Interviewer: The target is a PqqD family protein from unclassified Anderseniella, perhaps one domain of a longer protein, with this sequence: MSQQNIKSDSILIRTSQLPAAELGPDDTVLLDAERGVYYGLEGPARQIWEKLGEETTLDDICNSLIKEYDVERAQCESDTRAFLGELIENGLVKVR
The binder is a nanobody, numbered straight along its chain, and it starts as: QVQLQESGGGLVQAGGSLRLSCAASGGTFSRLIMGWFRQAPGKEREFVAASISDDAPTYYADSVRGRFTISRDNAKNTVYLEMNSLKPEDTAVYYCAAGEIPRGWGSGRQDFEFWGQGTQVTVSS

Structure prediction before any mutation:
């Protein structure tokens, strides 16, 4: 699924749980042991990943993020859509 | 530049033990994700164990869980792999690997960027 297909109300959820470790107050690492890679999640990316633990939408994610970060809504949506696209390409998130 | 140097490999009988060491230099060790991988002849490199941070649990491939232990010594910038109850199937070149956390916003799929030269472990039956 490309990032261009993510509507603001599309239902999003993580496809699986990966082992996660915190590297400080705002940094999380996900280990994909089968592929021998890891994913670094810092700041907003960490919060997005946390919200994806339950069904959510791009709209809900952005509502949460603009409360905590000094970012305009349009920029938040663009950055979040790009990040979600990468997660979907790596098989970590799906659109229901 | 992070540089990694493994040591401790060798020949051991089945059921025996070895301890591998990996000294890291040229970076901030506390910000490195450290891992061990291995590659047997004719096979793809496979994950063995990882130490993501001082405060996080360690992680193991199913084939080694309960027999191998990864640990860190931050004072010596060194990661260890203690291998017990070794089997002939553990015969491989063992590689130490490390990666840094990217800064800033965005996805962070990362391959382990830094690799040692490898150390041979041979387990005879």
């Amino acid at each position: 699924m490309s990032q261009q297909n993510i509507k603001s109300d599309s239902i999003l959820i993580r496809t699986s749980q990966l082992p996660a470790a915190e590297l400080g107050p705002d940094d999380t690492v996900l280990l994909d042991a089968e592929r021998g890679v890891y994913y670094g999640l810092e700041g907003p990316a960490r919060q997005i990943w946390e919200k994806l633990g339950e069904e959510t939408t791009l709209d809900d994610i952005c509502n949460s993020l603009i409360k905590e970060y000094d970012v305009e809504r349009a920029q938040c949506e663009s950055d979040t859509r790009a990040f979600l696209g990468e997660l979907i390409e790596n098989g970590l998130v799906k659109v229901r | 530049q992070v540089q990694l140097q493994e040591s401790g490999g060798g020949l051991v009988q089945a059921g025996g033990s070895l301890r591998l060491s990996c000294a890291a230099s040229g970076g901030t060790f506390s910000r490195l994700i450290m891992g061990w991988f291995r590659q047997a002849p004719g096979k793809e490199r496979e994950f063995v164990a990882a130490s993501i941070s001082d405060d996080a649990p360690t992680y193991y491939a199913d084939s080694v869980r309960g027999r191998f232990t990864i640990s860190r010594d931050n004072a010596k910038n060194t990661v260890y792999l203690e291998m017990n109850s070794l089997k002939p199937e553990d015969t491989a070149v063992y590689y130490c690997a490390a990666g840094e956390i990217p800064r800033g916003w965005g996805s962070g799929r990362q391959d382990f960027e830094f690799w040692g030269q490898g150390t041979q472990v041979t387990v005879s039956s």
How does this starting design sit on the target?

Designer: Both the structures and the binding effects we discuss are calculated; none of them has been measured. In the model, CDR3 of the binder runs beside the target strand around Tyr38. Binder Gln110 pairs backbone to backbone with target Tyr38, and the backbones of binder Glu100 and Gly104 hydrogen-bond to target Tyr38 and Glu42. Binder Ile52 in CDR2, Ile33 in CDR1 and Ile101 in CDR3 cover a greasy patch that includes target Leu23 and Val29. Binder Tyr59 rests on target Pro19 and Leu31, while its side chain hydrogen-bonds to the backbone of Ala20. Binder Trp105 reaches the helical side, against target Pro44 and Asp79. This design is the first reference.

Interviewer: The first change is G106D, in CDR3. What does a charged side chain do there?

Designer: The predicted effect is neutral, so the reference stays. Binder Gly106 only grazes target Ala45 and Phe83, and Asp106 finds no lasting partner at all. Nearby, the side chain of binder Ser107 gains a hydrogen bond to the backbone of target Glu42. My inference is that a charged group gains little beside greasy neighbours such as Phe83.

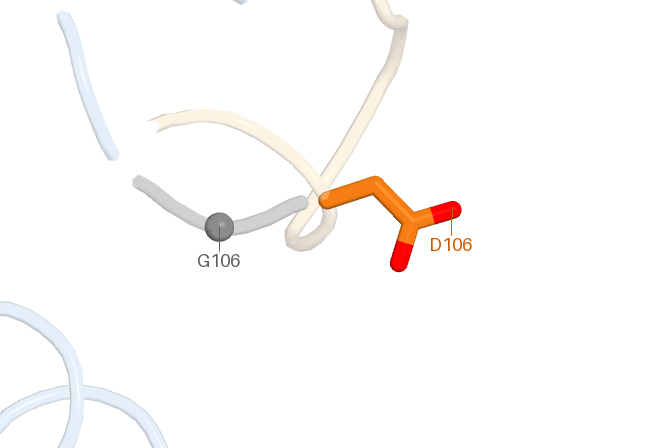
Close-up of G106D, with the old side chain in gray and the new one in orange; no target residue, which would be blue, is close enough to be drawn. These views use one predicted model apiece and draw its polar contacts as dashes; the text goes by what most predictions agree on, which may be fewer bonds.

Interviewer: Next come two CDR3 changes together, G99I+I101W.

Designer: This variant scores below the reference, which is kept. Binder Ile101 starts out against target Leu23 and Val29, and Gly99 lightly meets target Tyr38. With both replaced, the model no longer settles on a reliable bound arrangement, so there are no new contacts to interpret. The added bulk may be hard to fit against this patch, but the pair can't tell us which change matters more.

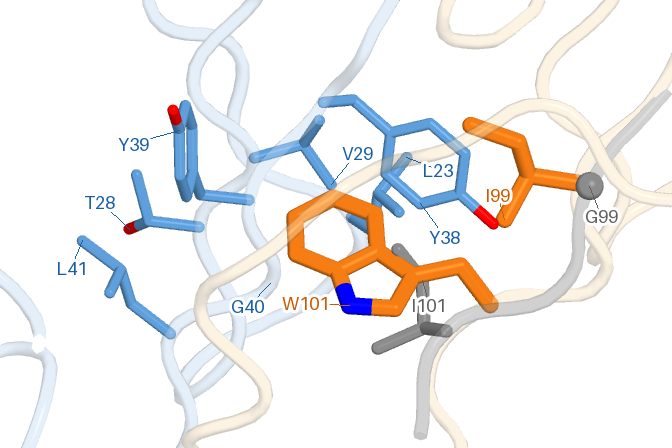
Close-up of G99I+I101W laid onto the earlier design's pose, with target Leu23, Thr28, Val29, Tyr38, Tyr39, Gly40 and Leu41.

Interviewer: S53A trims one hydroxyl group from CDR2. How does it fare?

Designer: No real shift is predicted, and the reference is unchanged. Binder Ser53 sits loosely near target Glu22 and Leu23; Ala53 keeps only a light touch on Leu23. Binder Ala56 also loses its contact with target Ala21. Since the serine makes no steady bond here, removing its hydroxyl plausibly costs little.

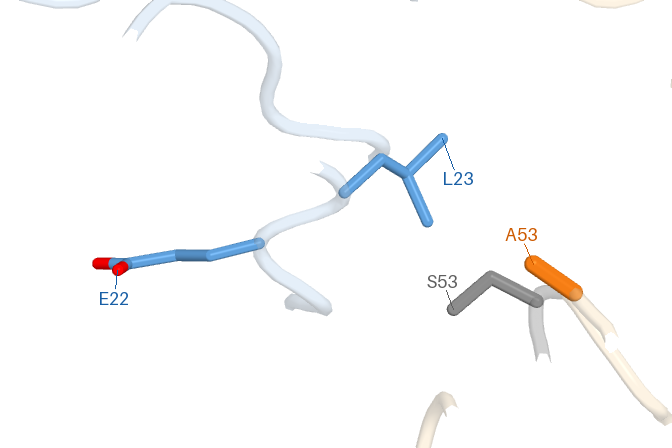
Close-up of S53A beside target Glu22 and Leu23.

Interviewer: Back in CDR3, the next variant is S107V+G108K.

Designer: It scores level with the reference and isn't carried forward, although the contacts look richer. Binder Ser107 and Gly108 both touch the target only lightly. Val107 lies against target Tyr39, Phe83, Glu86 and Leu87, and its backbone hydrogen-bonds to Glu86. Lys108 pairs backbone to backbone with target Gly40. Binder Pro102 also gains target Tyr38, while binder Ile33 loses Val29. The contacts don't explain why these gains bring no predicted benefit.

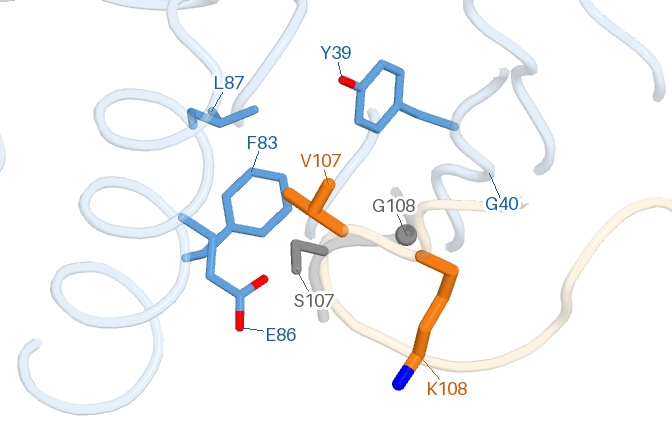
Close-up of S107V+G108K, with target Tyr39, Gly40, Phe83, Glu86 and Leu87.

Interviewer: Position 108 changes again, this time in G108I+D111V.

Designer: The predicted effect is negative, and the reference stands. Binder Gly108 brushes target Tyr38, Tyr39 and Gly40, and Asp111 brushes Val37 and Tyr38. The variant has no dependable modelled pose, so its contacts can't be read. Two branched, greasy side chains may disturb how this stretch of the loop lies, but which one does the harm stays open.

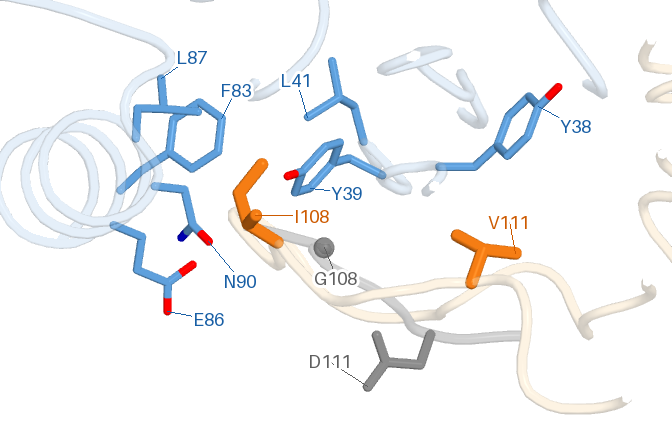
Close-up of G108I+D111V, with target Tyr38, Tyr39, Leu41, Phe83, Glu86, Leu87 and Asn90.

Interviewer: What about Y59E+I101L, which alters CDR2 and CDR3 at once?

Designer: It is predicted to bind about as well as the reference, which remains in place. Glu59 still lies against target Pro19 and Leu31, but the tyrosine's hydrogen bond to the backbone of Ala20 is gone. Leu101 keeps target Leu23 and gives up Val29. Leucine is close to isoleucine in size and greasiness, which probably helps that position tolerate the swap.

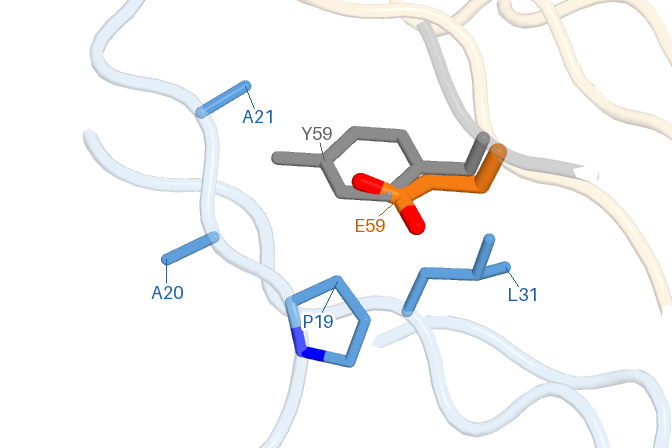
Close-up of Y59E, from the variant Y59E+I101L, with target Pro19, Ala20, Ala21 and Leu31.

Interviewer: I33E+I52F reworks two of the isoleucines on the greasy patch. What happens?

Designer: The variant falls below the reference and is dropped. Binder Ile33 covers target Val29 and Tyr38, while Ile52 covers Ala21, Leu23, Val29 and Leu31. After the changes the model can't place the binder with any certainty. Glutamate brings a negative charge to a greasy area, and phenylalanine is bulkier than isoleucine; either could be the problem.

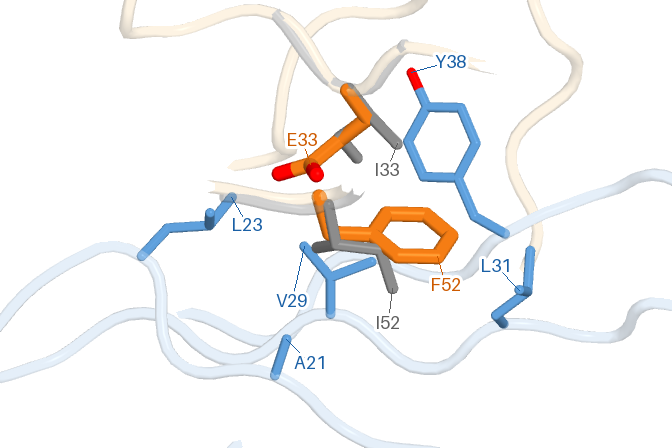
Close-up of I33E+I52F laid onto the earlier design's pose, with target Ala21, Leu23, Val29, Leu31 and Tyr38.

Interviewer: Now G108P+Q110H, both in CDR3.

Designer: The predicted effect is positive, and this variant becomes the new reference. Where Gly108 makes only passing contact, Pro108 rests against target Tyr39, Phe83 and Glu86 and pairs backbone to backbone with Gly40. His110 keeps the contact and backbone pairing that Gln110 has with target Tyr38. Binder Trp105 gains Phe83, and binder Ala56 loses Ala21. Proline's compact, nonpolar surface plausibly suits the aromatic neighbours, though the pair doesn't isolate its share.

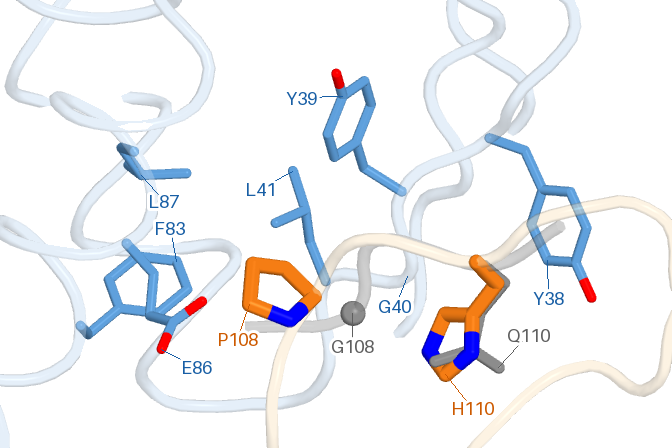
Close-up of G108P+Q110H, with target Tyr38, Tyr39, Gly40, Leu41, Phe83, Glu86 and Leu87.

Interviewer: On that new reference, I52V+I101L makes two conservative swaps.

Designer: The outcome is a tie, so the reference carries on. Val52 keeps target Ala21 and Val29 but lets go of Leu23, which Leu101 still covers, as Ile101 does. Binder Tyr59 picks up Ala21, both by contact and by a side-chain hydrogen bond to its backbone. All the swapped side chains are greasy and similar in size, which fits the small effect.

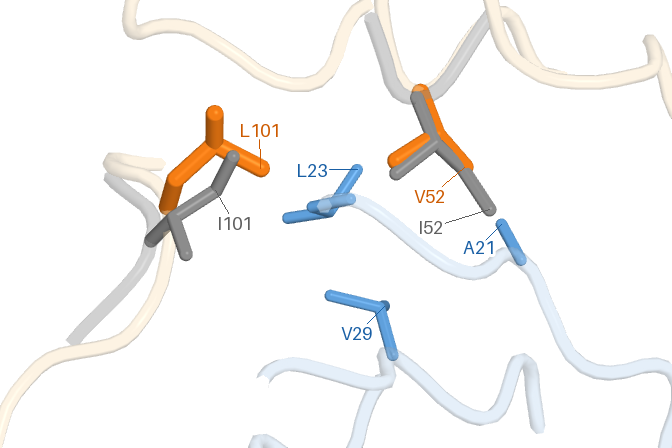
Close-up of I52V+I101L, with target Ala21, Leu23 and Val29.

Interviewer: I52N puts a polar side chain at the same CDR2 position, alone this time.

Designer: Again there is no clear predicted gain or loss, and the reference holds. Asn52 touches only target Leu23, where Ile52 also covers Ala21 and Val29. Binder Arg31 forms a salt bridge with target Glu42, and binder Tyr59 gains Ala21 and Ala33. Against that, Tyr59 loses Pro19, binder Ile101 loses Leu23, and the Gly104 backbone loses its hydrogen bond to Glu42. Gains and losses may roughly offset each other.

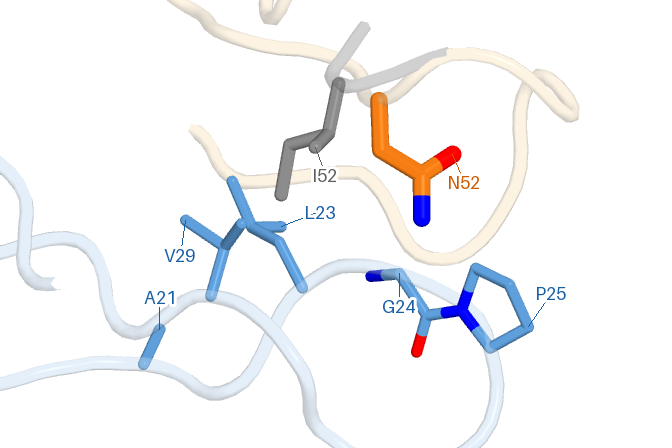
Close-up of I52N, with target Ala21, Leu23, Gly24, Pro25 and Val29.

Interviewer: G106V returns to a position tried earlier with aspartate.

Designer: This variant scores above the reference and replaces it. Gly106 has no steady partner, whereas Val106 sits against target Asp79. Binder Trp105 extends to Glu42 and Thr80, and the backbone of binder Arg109 hydrogen-bonds to Glu86; binder Ser107 gives up its own hydrogen bond to Glu86. As a single change, G106V earns the credit itself. A modest nonpolar side chain seems to fill space here that glycine leaves open.

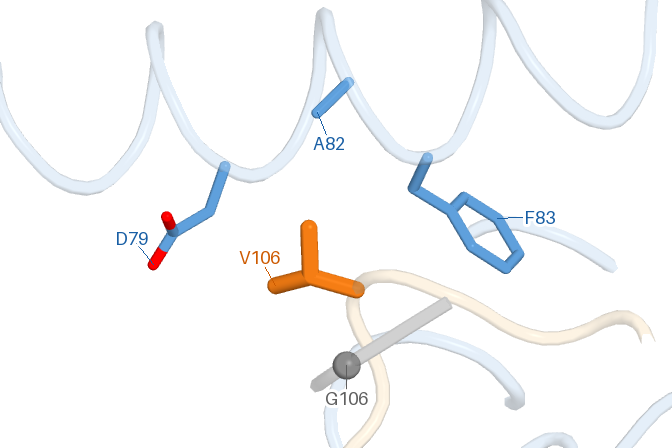
Close-up of G106V, with the old binder laid onto the new pose and target Asp79, Ala82 and Phe83 drawn.

Interviewer: Next is Y59L+S107G, in CDR2 and CDR3.

Designer: The predicted effect is strongly negative, and the reference stays. Leu59 keeps target Pro19 and Leu31 but loses Ala21 and the tyrosine's hydrogen bonds to the backbones of Ala20 and Ala21. Gly107 grazes Glu86 much as Ser107 does. Binder Trp105 loses Thr80 and Phe83, and Val106 loses Asp79. Leucine has no hydroxyl to bond with, but Y59E also gives up such a bond and ties, so that loss alone doesn't account for so large a drop.

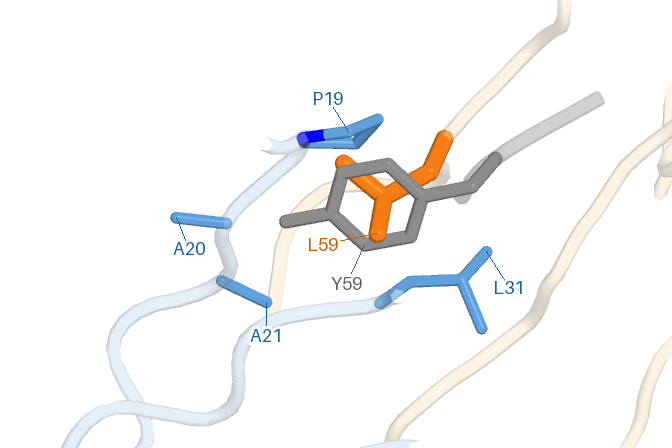
Close-up of Y59L, from the variant Y59L+S107G, with target Pro19, Ala20, Ala21 and Leu31.

Interviewer: P102W+G104Y places two large aromatics in CDR3.

Designer: It scores below the reference and goes no further. Pro102 contacts target Gly40, and the Gly104 backbone hydrogen-bonds to Glu42; neither Trp102 nor Tyr104 holds a steady contact. Binder Ile33 loses Val29, and Trp105 loses Glu42 and Thr80, while Val106 gains Ala82. The likely trouble is size, with the bulky rings displacing good contacts, but the two changes aren't separated.

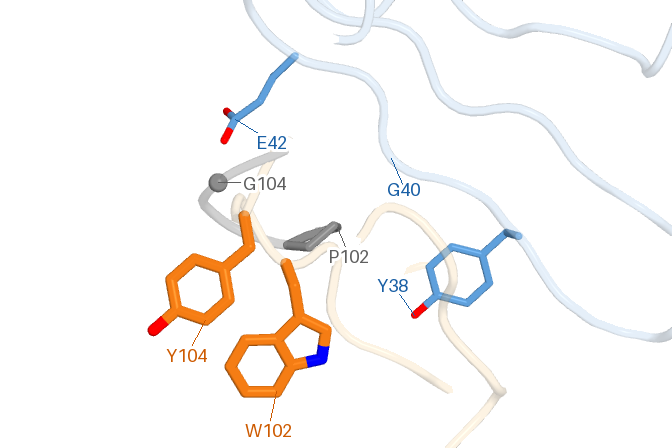
Close-up of P102W+G104Y, with target Tyr38, Gly40 and Glu42.

Interviewer: V106I+P108E alters two positions that already differ from the starting design.

Designer: A large predicted loss follows, so the reference keeps Val106 and Pro108. Val106 sits against target Asp79, and Pro108 covers Tyr39, Phe83 and Glu86 while pairing with the Gly40 backbone. The variant yields no trustworthy placement on the target. Glu108 would bring a negative charge towards target Glu86, a plausible source of repulsion, though the part played by Ile106 is unknown.

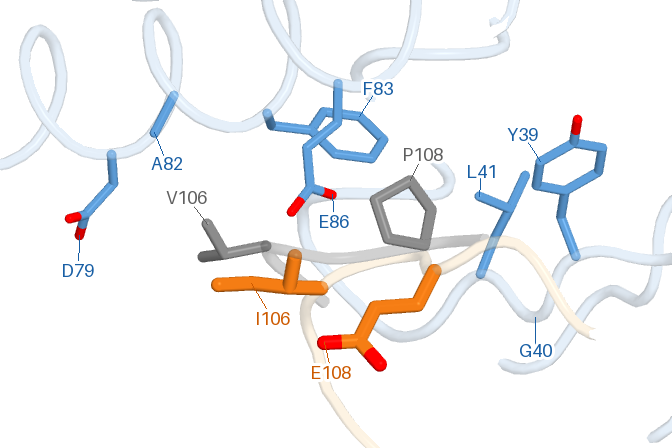
Close-up of V106I+P108E, with target Tyr39, Gly40, Leu41, Asp79, Ala82, Phe83 and Glu86.

Interviewer: And I52F+V106L?

Designer: This one lands far below the reference, which is retained. Ile52 covers target Ala21 and Val29, and Val106 meets Asp79. Once both are enlarged, the modelled binding mode becomes too uncertain to read. Limited room is a reasonable guess at both sites, but the variant can't divide the blame.

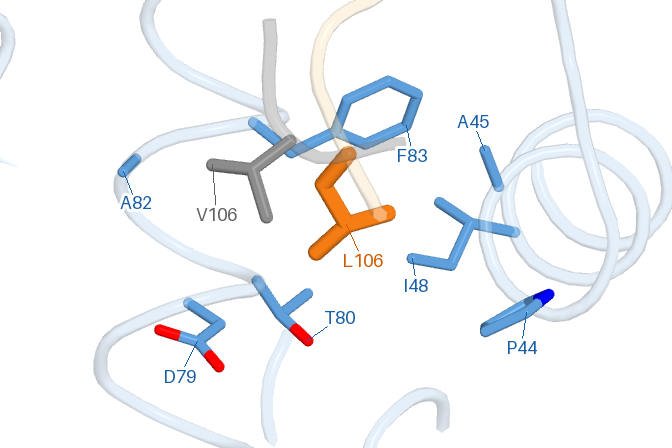
Close-up of V106L, from the variant I52F+V106L, with target Pro44, Ala45, Ile48, Asp79, Thr80, Ala82 and Phe83.

Interviewer: G104F+S107P sits on either side of Trp105 and Val106.

Designer: The predicted effect is heavily negative, and the reference survives. The Gly104 backbone hydrogen-bonds to target Glu42, and Ser107 lightly touches Glu86. With Phe104 and Pro107, the model offers no pose firm enough to interpret. A large ring in place of glycine may not fit, but proline could equally upset the loop.

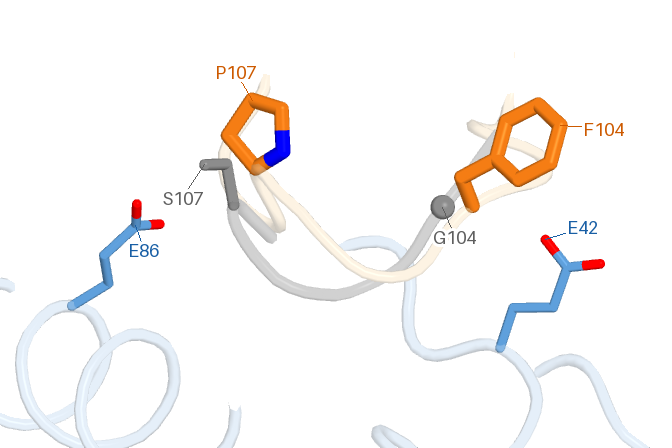
Close-up of G104F+S107P, with target Glu42 and Glu86.

Interviewer: The next variant is P102M+D111E, again in CDR3.

Designer: It scores above the reference and takes its place. The direct contacts don't show why: Met102 loses Pro102's contact with target Gly40, and Glu111 still only skims Gly36, Val37 and Tyr38. The gains lie elsewhere. Binder Arg31 forms a salt bridge with target Asp27, binder Ile33 adds Leu23, and the side chain of binder Ser53 hydrogen-bonds to the backbone of Glu22; Trp105 loses Thr80. The opposite charges of Arg31 and Asp27 plausibly help, but credit stays with the pair.

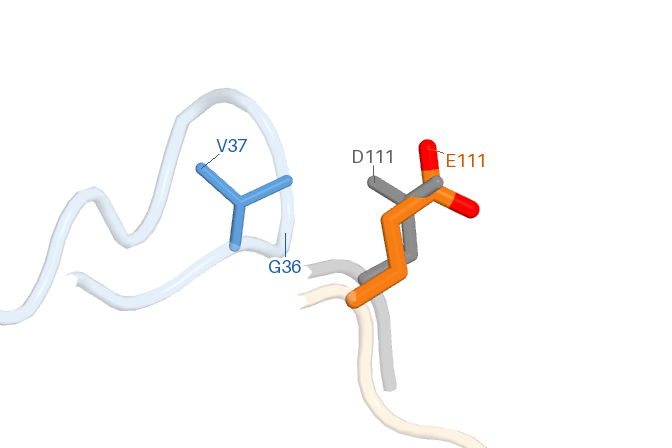
Close-up of D111E, from the variant P102M+D111E, with target Gly36 and Val37.

Interviewer: Which design stands at the end, and how does it compare with the start?

Designer: The last variant is the overall best, and it scores far above the starting design in predicted binding. It carries P102M+G106V+G108P+Q110H+D111E, all in CDR3. Its sequence is: QVQLQESGGGLVQAGGSLRLSCAASGGTFSRLIMGWFRQAPGKEREFVAASISDDAPTYYADSVRGRFTISRDNAKNTVYLEMNSLKPEDTAVYYCAAGEIMRGWVSPRHEFEFWGQGTQVTVSS

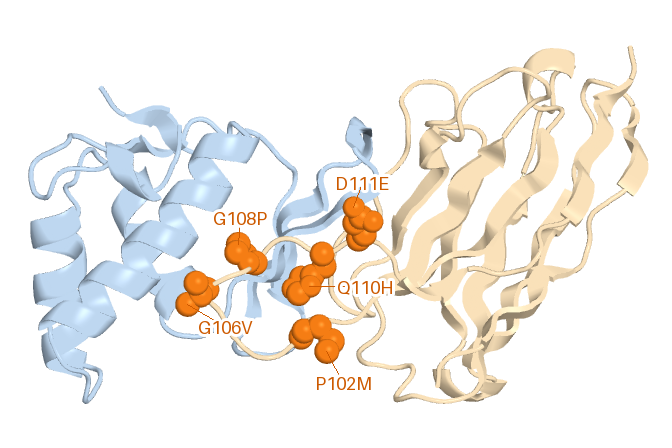
The whole final complex, with the target in pale blue, the binder in pale orange, and the side chains that differ from the start as orange spheres.

Interviewer: So what does this target want from a binder?

Designer: The predictions favor a greasy CDR1 and CDR2 face over target Ala21, Leu23 and Val29. At binder position 52, isoleucine, valine and even asparagine score alike, while both variants with phenylalanine lose, each alongside another change. Position 101 accepts isoleucine or leucine; tryptophan appears only in a losing pair. At 33, isoleucine serves well, and glutamate is doubtful.

Tyrosine at 59 looks worth keeping for its contacts with Pro19 and Leu31 and its bond to the Ala20 backbone. Glutamate is tolerated in one pair, whereas leucine belongs to a pair that drops sharply.

In CDR3, the backbone pairing with target Tyr38 and Gly40 should be preserved, with Trp105 set against the helical side around Pro44, Asp79 and Phe83. Position 106 favors valine, the clearest single gain; aspartate adds nothing, and isoleucine and leucine occur only in poor pairs. Position 108 appears to suit proline. Lysine there is neutral in its pair, while isoleucine and glutamate sit in losing ones.

The predictions also advise against large aromatics at 104, where glycine's backbone meets Glu42 and both aromatic variants lose, though never as single changes. Methionine at 102 and glutamate at 111 are supported only together. Finally, extra contacts aren't a guarantee: S107V+G108K gains several and still only ties.